Designing a nanobody against a fungal ubiquitin-like domain

The starting design is a 119-residue nanobody directed at a ubiquitin-like domain-containing protein from Jimgerdemannia flammicorona. All structures and binding effects described here are computed, not measured.

Target: MSAANGQDDEKLRDNKFNPSPDDISIKFRLLDGNVTSLVFKKSTTLTLVYDKLDRGFNSGGAIYTLSRLIDKEEYDDLTDRDEETLEELGIREGSELIMVKSP

Starting nanobody: QVQLVESGGGLVQAGGSLRLSCAASGSIISISTFGWYRQAPGKQRELVATIRALGSTNYADSVKGRFTISRDNAKNTVYLQMNSLKPEDTAVYYCRHYAGSRPSRPAYWGQGTQVTVSS

Folding the sequences together gives this model.
Amino acid sequence: MSAANGQDDEKLRDNKFNPSPDDISIKFRLLDGNVTSLVFKKSTTLTLVYDKLDRGFNSGGAIYTLSRLIDKEEYDDLTDRDEETLEELGIREGSELIMVKSP
Amino acid sequence: QVQLVESGGGLVQAGGSLRLSCAASGSIISISTFGWYRQAPGKQRELVATIRALGSTNYADSVKGRFTISRDNAKNTVYLQMNSLKPEDTAVYYCRHYAGSRPSRPAYWGQGTQVTVSS
């Protein structure tokens, strides 16, 4: 039997063209050792990622760098790439970034 | 191309204050991150303060609470207010603009300004 419910609105939404591929979830290991996940659009620049971290996840205001986890113990330093997008950096769904306090 | 002009360095007694300025041209400061670095003789250049495009700031432990980085987007200028100066703060101070991605990005640095803190 045909059931008229609210799911028809979902089938007509234009956002189905680009809802999941544009949003990526990134895991962050914070300076305090805690881990959190944040969602960004892949077009987000690293500058805006830093802004998000600085406003909500760096209460001590310490200078830090971001490194991308490549392998179990291998990291790729993202310093000096502030104006690249997450997509340009190769950061994708499930990537892990680590905040490392600068000396 | 970006040009950075630093000023405000000099000789100051311990406990004193100085304000450094970094005037930028050829760049839109409102979308850029800036940093102040310093280099003492025989030491590596170290980052002491950063200010990001949306205004958040970070400091090295050695200067936190004494130094304040700020920006005036209308004047395209970044400042470093240095208070409670110590002889250990003696160094050449450099302003750096963070632009573009590696390896196509040249480092944009000022010429440096000498800060000397006498005991």

Residues are numbered sequentially along each chain, not by an antibody scheme. The binder's CDR2 lies against a target helix spanning Thr47 to Arg55 and the target loop from Gly60 to Ile63. Binder CDR1 and CDR3 meet the target's acidic loop from Asp80 to Glu83. In the binder framework, Leu47 packs against target Ile63, and Asp61 pairs with target Lys101.

Each trial alters the baseline, meaning the best design so far, and all changes are in the binder.

1. In CDR2, Leu54 packs against target Leu48 and Asp51 and makes a backbone hydrogen bond to target Arg55, while binder Asn58 rests on target Ala62 and Ile63. What does L54I+N58Y do?

Result: Predicted binding is far weaker, and no reliable pose emerges. Branching nearer the backbone at 54 or added bulk at 58 could be responsible. The starting design remains the baseline.

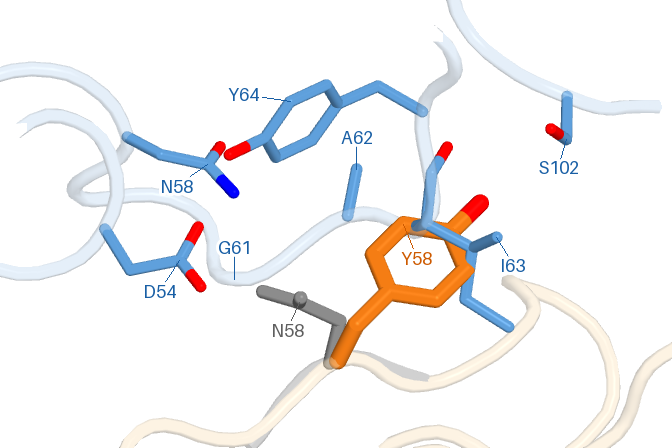
N58Y overlaid on the baseline pose near target Gly61, Ala62 and Ile63, with the old side chain gray, the new one orange and target residues blue. The close-ups each come from a single predicted structure, whose polar contacts are dashed; the text goes by what most predictions agree on, which may be fewer bonds.

2. CDR2 Ser56 hydrogen-bonds to and packs against target Asp54, and CDR3 Gly100 grazes target Asp80, Arg81 and Glu83. How does S56M+G100K fare?

Result: Predicted binding is weaker, with the binder's placement uncertain. Methionine lacks the hydroxyl that bonds to the aspartate, a plausible cost, though the lysine may also contribute. Neither change is kept.

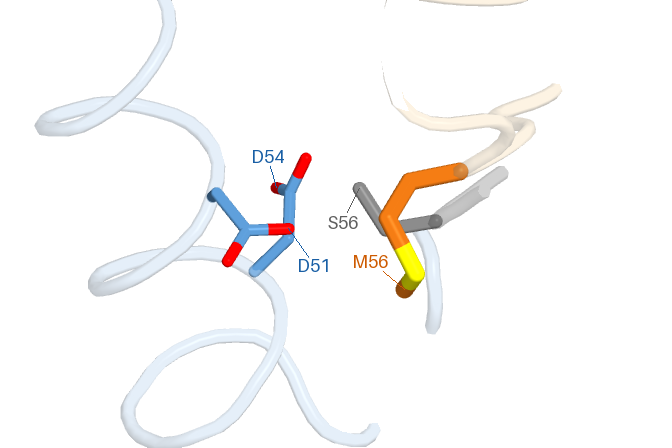
S56M beside target Asp51 and Asp54.

3. In CDR3, Ser101 brushes target Asp80 and Glu84, while Arg105 packs against Asp80 and forms a salt bridge with it. What follows from S101T+R105A?

Result: The pair weakens predicted binding and is dropped. Neither new residue holds a steady contact, and hydrogen bonds from binder Ser32 to target Glu83 and binder Leu54 to target Arg55 disappear. Removing a positive charge beside an acidic loop is a likely cause.

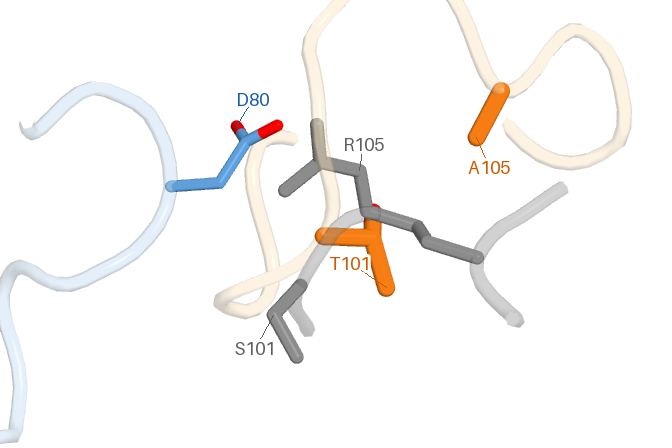
S101T+R105A near target Asp80, with the old binder overlaid on the new pose.

4. CDR1 Phe34 has no steady target contact, and CDR2 Asn58 lies against target Ala62 and Ile63. What is the effect of F34M+N58G?

Result: Predicted binding is stronger, and this becomes the baseline. Met34 also stays off the target, Gly58 only grazes target Gly61, Ala62 and Ile63, and binder Ser32 loses its hydrogen bond to target Glu83. Glycine may let CDR2 settle more comfortably, or methionine may adjust the binder's own packing; the contacts do not explain the gain.

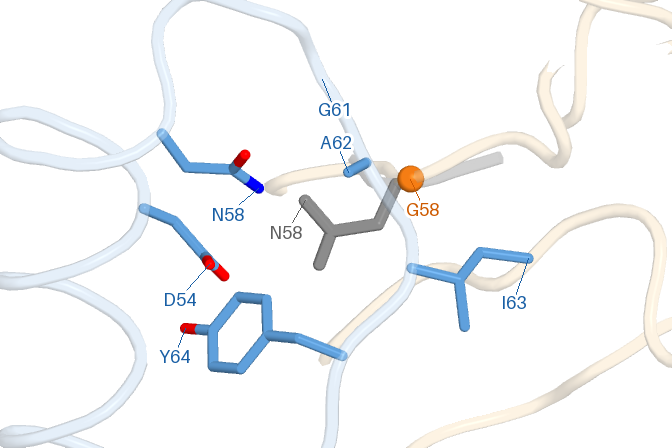
N58G beside target Gly61, Ala62 and Ile63.

5. CDR2 Ser56 still hydrogen-bonds to and packs against target Asp54. What happens with S56T?

Result: Predicted binding strengthens, so Thr56 joins the baseline. It keeps the hydrogen bond and now packs against target Arg55 as well as Asp54, while binder Arg52 gains packing against that aspartate. Threonine probably suits the site because it retains the hydroxyl and adds a methyl group against the helix.

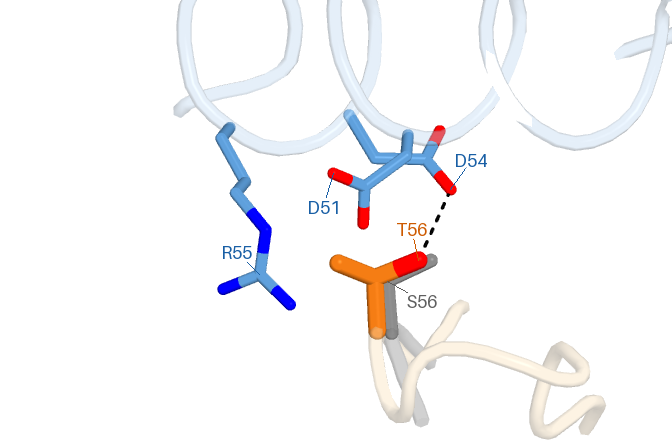
S56T beside target Asp51, Asp54 and Arg55.

6. In this baseline, CDR3 Ser101 shares a backbone hydrogen bond with target Asp80, and both hydrogen-bonds to and packs against target Glu84. How does S101T compare?

Result: Predicted binding is about the same, and serine stays. Thr101 makes no lasting contact, and binder Arg52 stops packing against target Asp54. The serine's contacts therefore seem dispensable, which points toward R105A in trial 3, although that baseline differed.

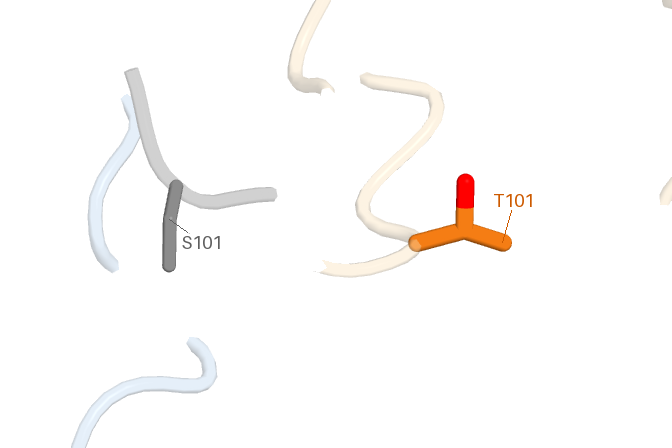
S101T, with the old binder overlaid on the new pose and no target residue close enough to draw.

7. CDR1 Ile31 lightly touches target Glu83, and CDR2 Gly58 skims target Gly61, Ala62 and Ile63. What does I31Y+G58Y do?

Result: Predicted binding is much weaker, and the pair is discarded. Tyr31 packs against target Glu83 and makes a backbone hydrogen bond to target Thr47. Tyr58 hydrogen-bonds to target Asp54 and Asn58 and packs against target Asp54 and Gly61 to Ile63. However, the pose shifts: binder Leu54 leaves target Thr47, and binder Thr56 loses its bond to target Asp54 and its packing on Arg55. The rings apparently gain contacts by displacing more valuable ones.

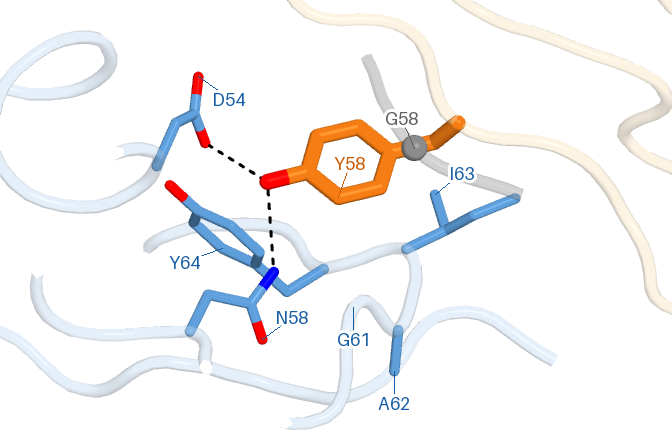
G58Y among target Asp54, Asn58, Gly61, Ala62 and Ile63.

8. CDR3 Pro106 makes no steady contact with the target. What comes of P106G?

Result: Predicted binding is essentially unchanged, and proline stays. Gly106 is also out of contact, so backbone rigidity here seems to matter little.

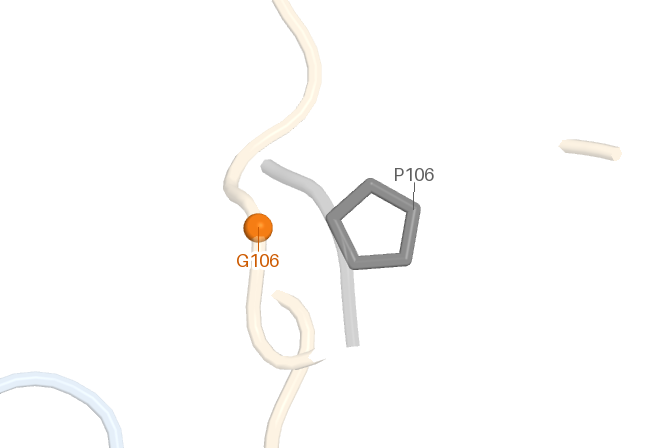
P106G, with no target residue close enough to draw.

9. CDR2 Arg52 packs against target Tyr50 and Asp54 and forms a salt bridge with the latter. CDR3 Ser101 bonds to target Asp80 and Glu84. How does R52K+S101D fare?

Result: Predicted binding is far weaker, with no dependable pose, so the baseline stands. Lysine keeps the charge but lacks arginine's flat guanidinium group, which can pack and hydrogen-bond at once. Asp101 may also be repelled by the acidic loop, and the two effects cannot be separated.

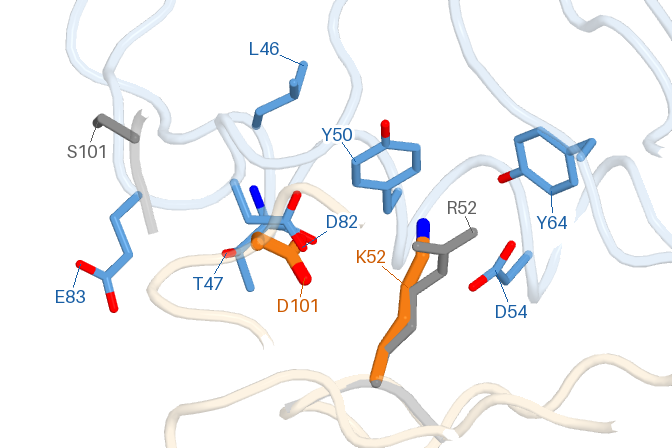
R52K+S101D overlaid on the baseline pose near target Tyr50, Asp54, Asp82 and Glu83.

10. CDR2 Leu54 now packs against target Thr47 and Asp51, keeping its backbone bond to target Arg55, while Gly58 skims the target's Gly61 to Ile63. What follows from L54P+G58D?

Result: Predicted binding weakens sharply, the model cannot place the binder reliably, and both changes are dropped. Proline restricts the backbone and may distort the CDR2 turn, while aspartate adds bulk and negative charge near target Asp54.

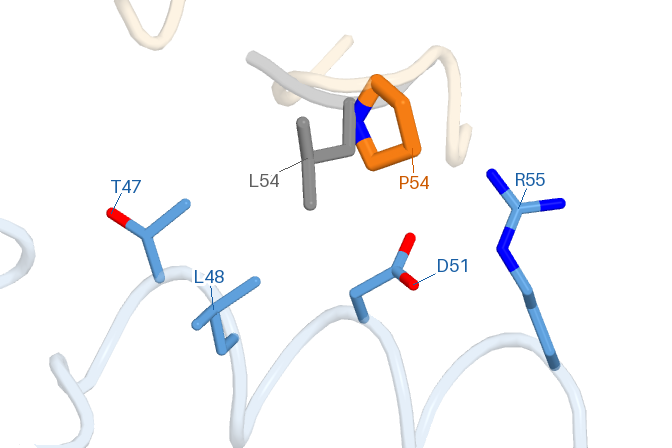
L54P overlaid on the baseline pose near target Thr47, Leu48, Asp51 and Arg55.

11. In CDR2, Thr50 just reaches target Ile63, and Arg52 engages target Tyr50 and Asp54. What is the effect of T50W+R52V?

Result: Much weaker binding is predicted, without a settled pose, and neither change is kept. Valine cannot form the salt bridge, and tryptophan may be too large for the space beside target Ile63.

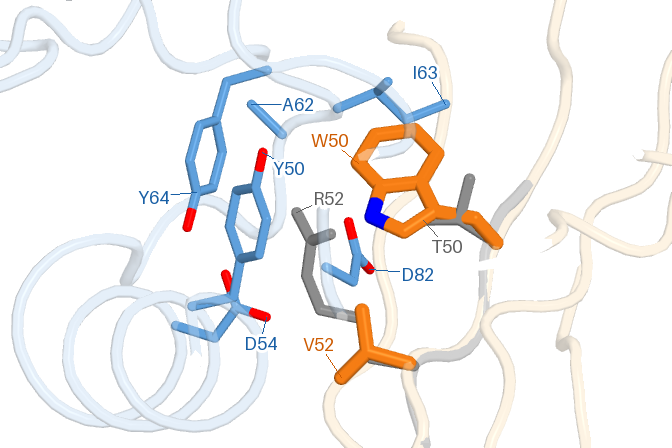
T50W+R52V overlaid on the baseline pose near target Tyr50, Asp54 and Ile63.

12. In this baseline, CDR3 Arg105 only brushes target Glu83. What happens with R105Y?

Result: Predicted binding stays about level, and arginine is retained. Tyr105 finds no steady contact, and binder Arg52 loses its packing against target Asp54. Unlike in trial 3, Arg105 has no salt bridge to give up, which may explain the tolerance.

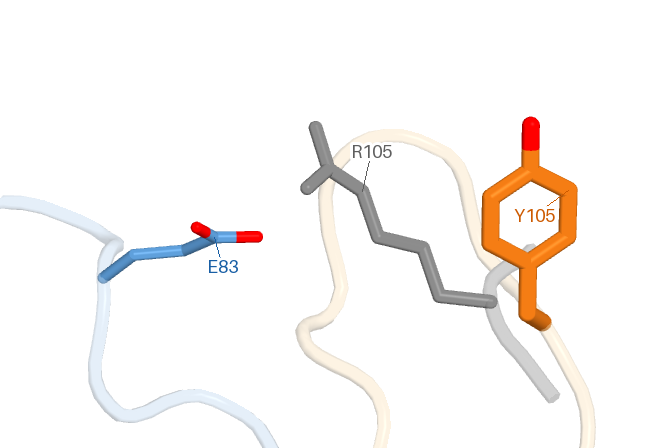
R105Y near target Glu83.

13. CDR2 Leu54 sits against target Thr47 and Asp51, and Gly58 lies lightly against the target's Gly61 to Ile63. How does L54Q+G58A compare?

Result: Predicted binding is far weaker and the pose uncertain, leaving the baseline in place. Polar glutamine may pack less well than leucine against the helix, and even a methyl group at 58 could crowd the target loop.

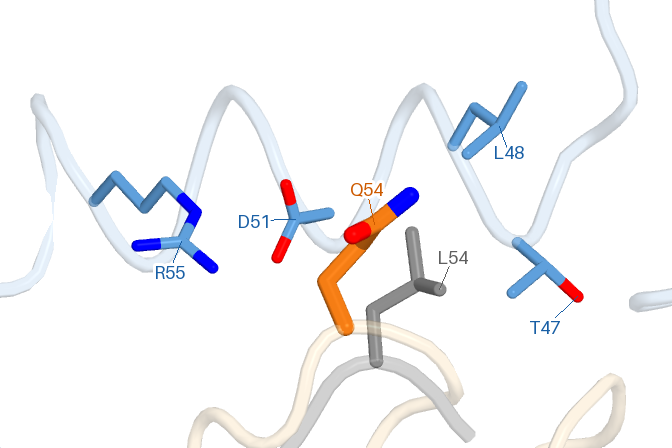
L54Q near target Thr47, Leu48, Asp51 and Arg55.

14. CDR2 Leu54 packs against target Thr47 and Asp51 and bonds through its backbone to target Arg55. What does L54I do alone?

Result: This change makes predicted binding far weaker, yields no trustworthy pose and is dropped. Isoleucine matches leucine in size and hydrophobicity but branches nearer the backbone, so shape appears decisive. That sensitivity could account for trials 1, 10 and 13 without any contribution from position 58.

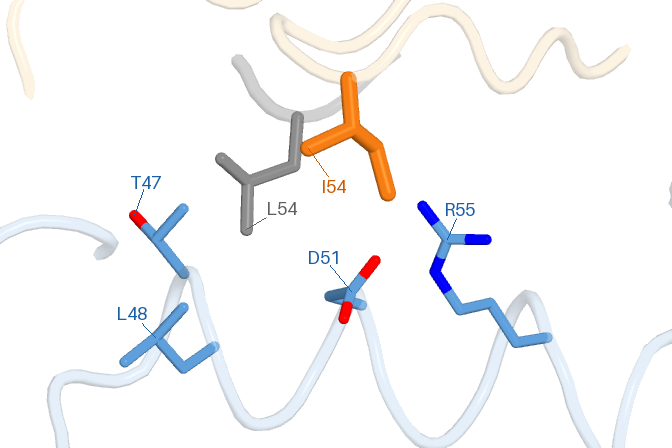
L54I near target Thr47, Leu48, Asp51 and Arg55.

15. CDR2 Arg52 contacts target Tyr50 and Asp54, and CDR3 Ser101 contacts target Asp80 and Glu84. What comes of R52I+S101D?

Result: Predicted binding is again much weaker, with no clear placement, and the baseline holds. Isoleucine cannot pair with the target aspartate, but Asp101 is present as in trial 9, so the cause remains ambiguous.

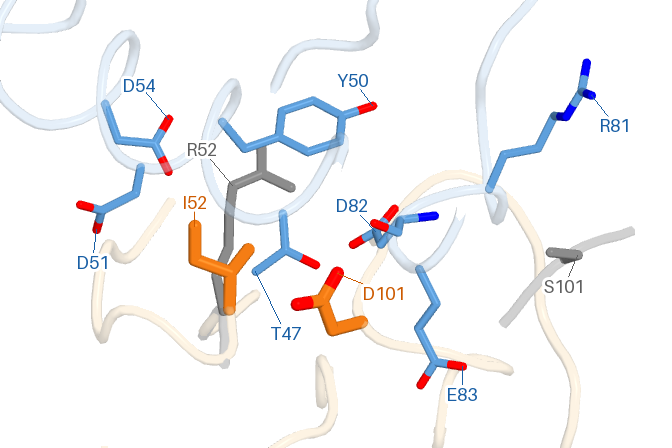
R52I+S101D overlaid on the baseline pose near target Tyr50, Asp54, Asp82 and Glu83.

16. CDR2 Arg52 bridges to target Asp54 and packs against Tyr50, while Thr57 grazes target Gly61. How does R52L+T57I fare?

Result: The prediction is far weaker binding with no reliable pose, so both are discarded. Every replacement of Arg52 accompanies a large loss, which suggests that arginine itself matters, although none is tested alone.

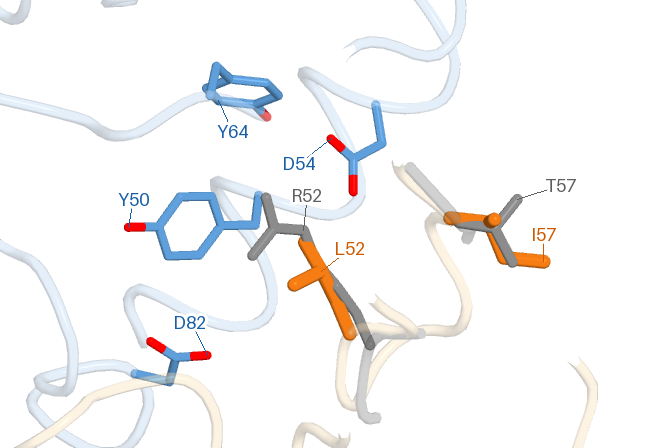
R52L+T57I overlaid on the baseline pose near target Tyr50, Asp54, Tyr64 and Asp82.

17. In CDR3, Tyr98 lightly touches target Asp80, and Ala99 has no steady contact. What follows from Y98L+A99G?

Result: Predicted binding is stronger, and both changes enter the baseline. Leu98 still only grazes target Asp80, but the Gly99 backbone hydrogen-bonds to Asp80 and to the backbones of target Arg81 and Asp82. Binder Arg105 takes over the Asp80 salt bridge from binder Arg96, while binder Thr50 and Lys64 gain packing against target Ile63 and Gly60, respectively. Glycine's flexibility may let CDR3 approach the acidic loop, though the smaller residue at 98 could also help.

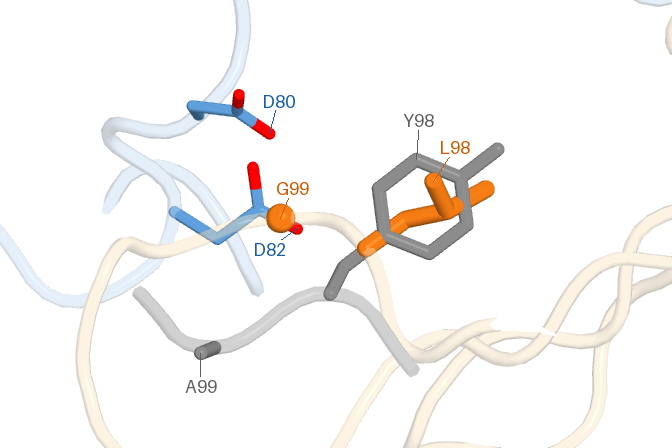
Y98L+A99G near target Asp80 and Asp82, with the old binder overlaid on the new pose.

The best design overall carries F34M+S56T+N58G+Y98L+A99G. Its predicted binding is far stronger than the starting design's, and its interface is modelled with confidence.

Final nanobody: QVQLVESGGGLVQAGGSLRLSCAASGSIISISTMGWYRQAPGKQRELVATIRALGTTGYADSVKGRFTISRDNAKNTVYLQMNSLKPEDTAVYYCRHLGGSRPSRPAYWGQGTQVTVSS

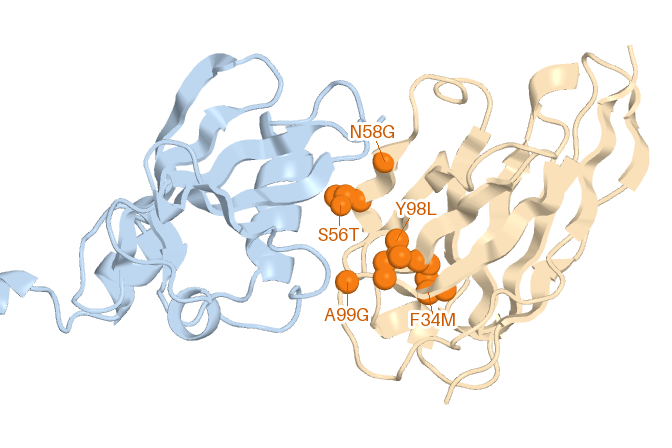
The final complex, with the target pale blue, the binder pale orange and side chains that differ from the start as orange spheres.

Against this target, the predictions favor a CDR2 fitted closely to the helix. That means leucine specifically at binder position 54, against target Thr47 and Asp51; a small hydroxyl-bearing side chain at 56, preferably threonine, for target Asp54 and Arg55; and probably arginine at 52, for target Tyr50 and Asp54.

Along the neighboring target loop, the best design packs binder Leu47 and Thr50 against Ile63, bonds the binder Tyr59 backbone to Gly61 and Ile63, and places binder Lys64 against Gly60. Binder Asp61 pairs with target Lys101. At the acidic loop, the predictions favor backbone hydrogen bonds from binder Gly99, with an arginine nearby for target Asp80. Glycines at 58 and 99 each arrive with a partner change, so their separate value is unknown.

The predictions argue against replacing binder Leu54, even with its isomer. More tentatively, they disfavor losing Arg52, putting bulky rings at binder positions 31, 50 or 58, and adding negative charge near the target's acidic residues. Extra contacts appear to help only when CDR2 keeps its seat on the helix.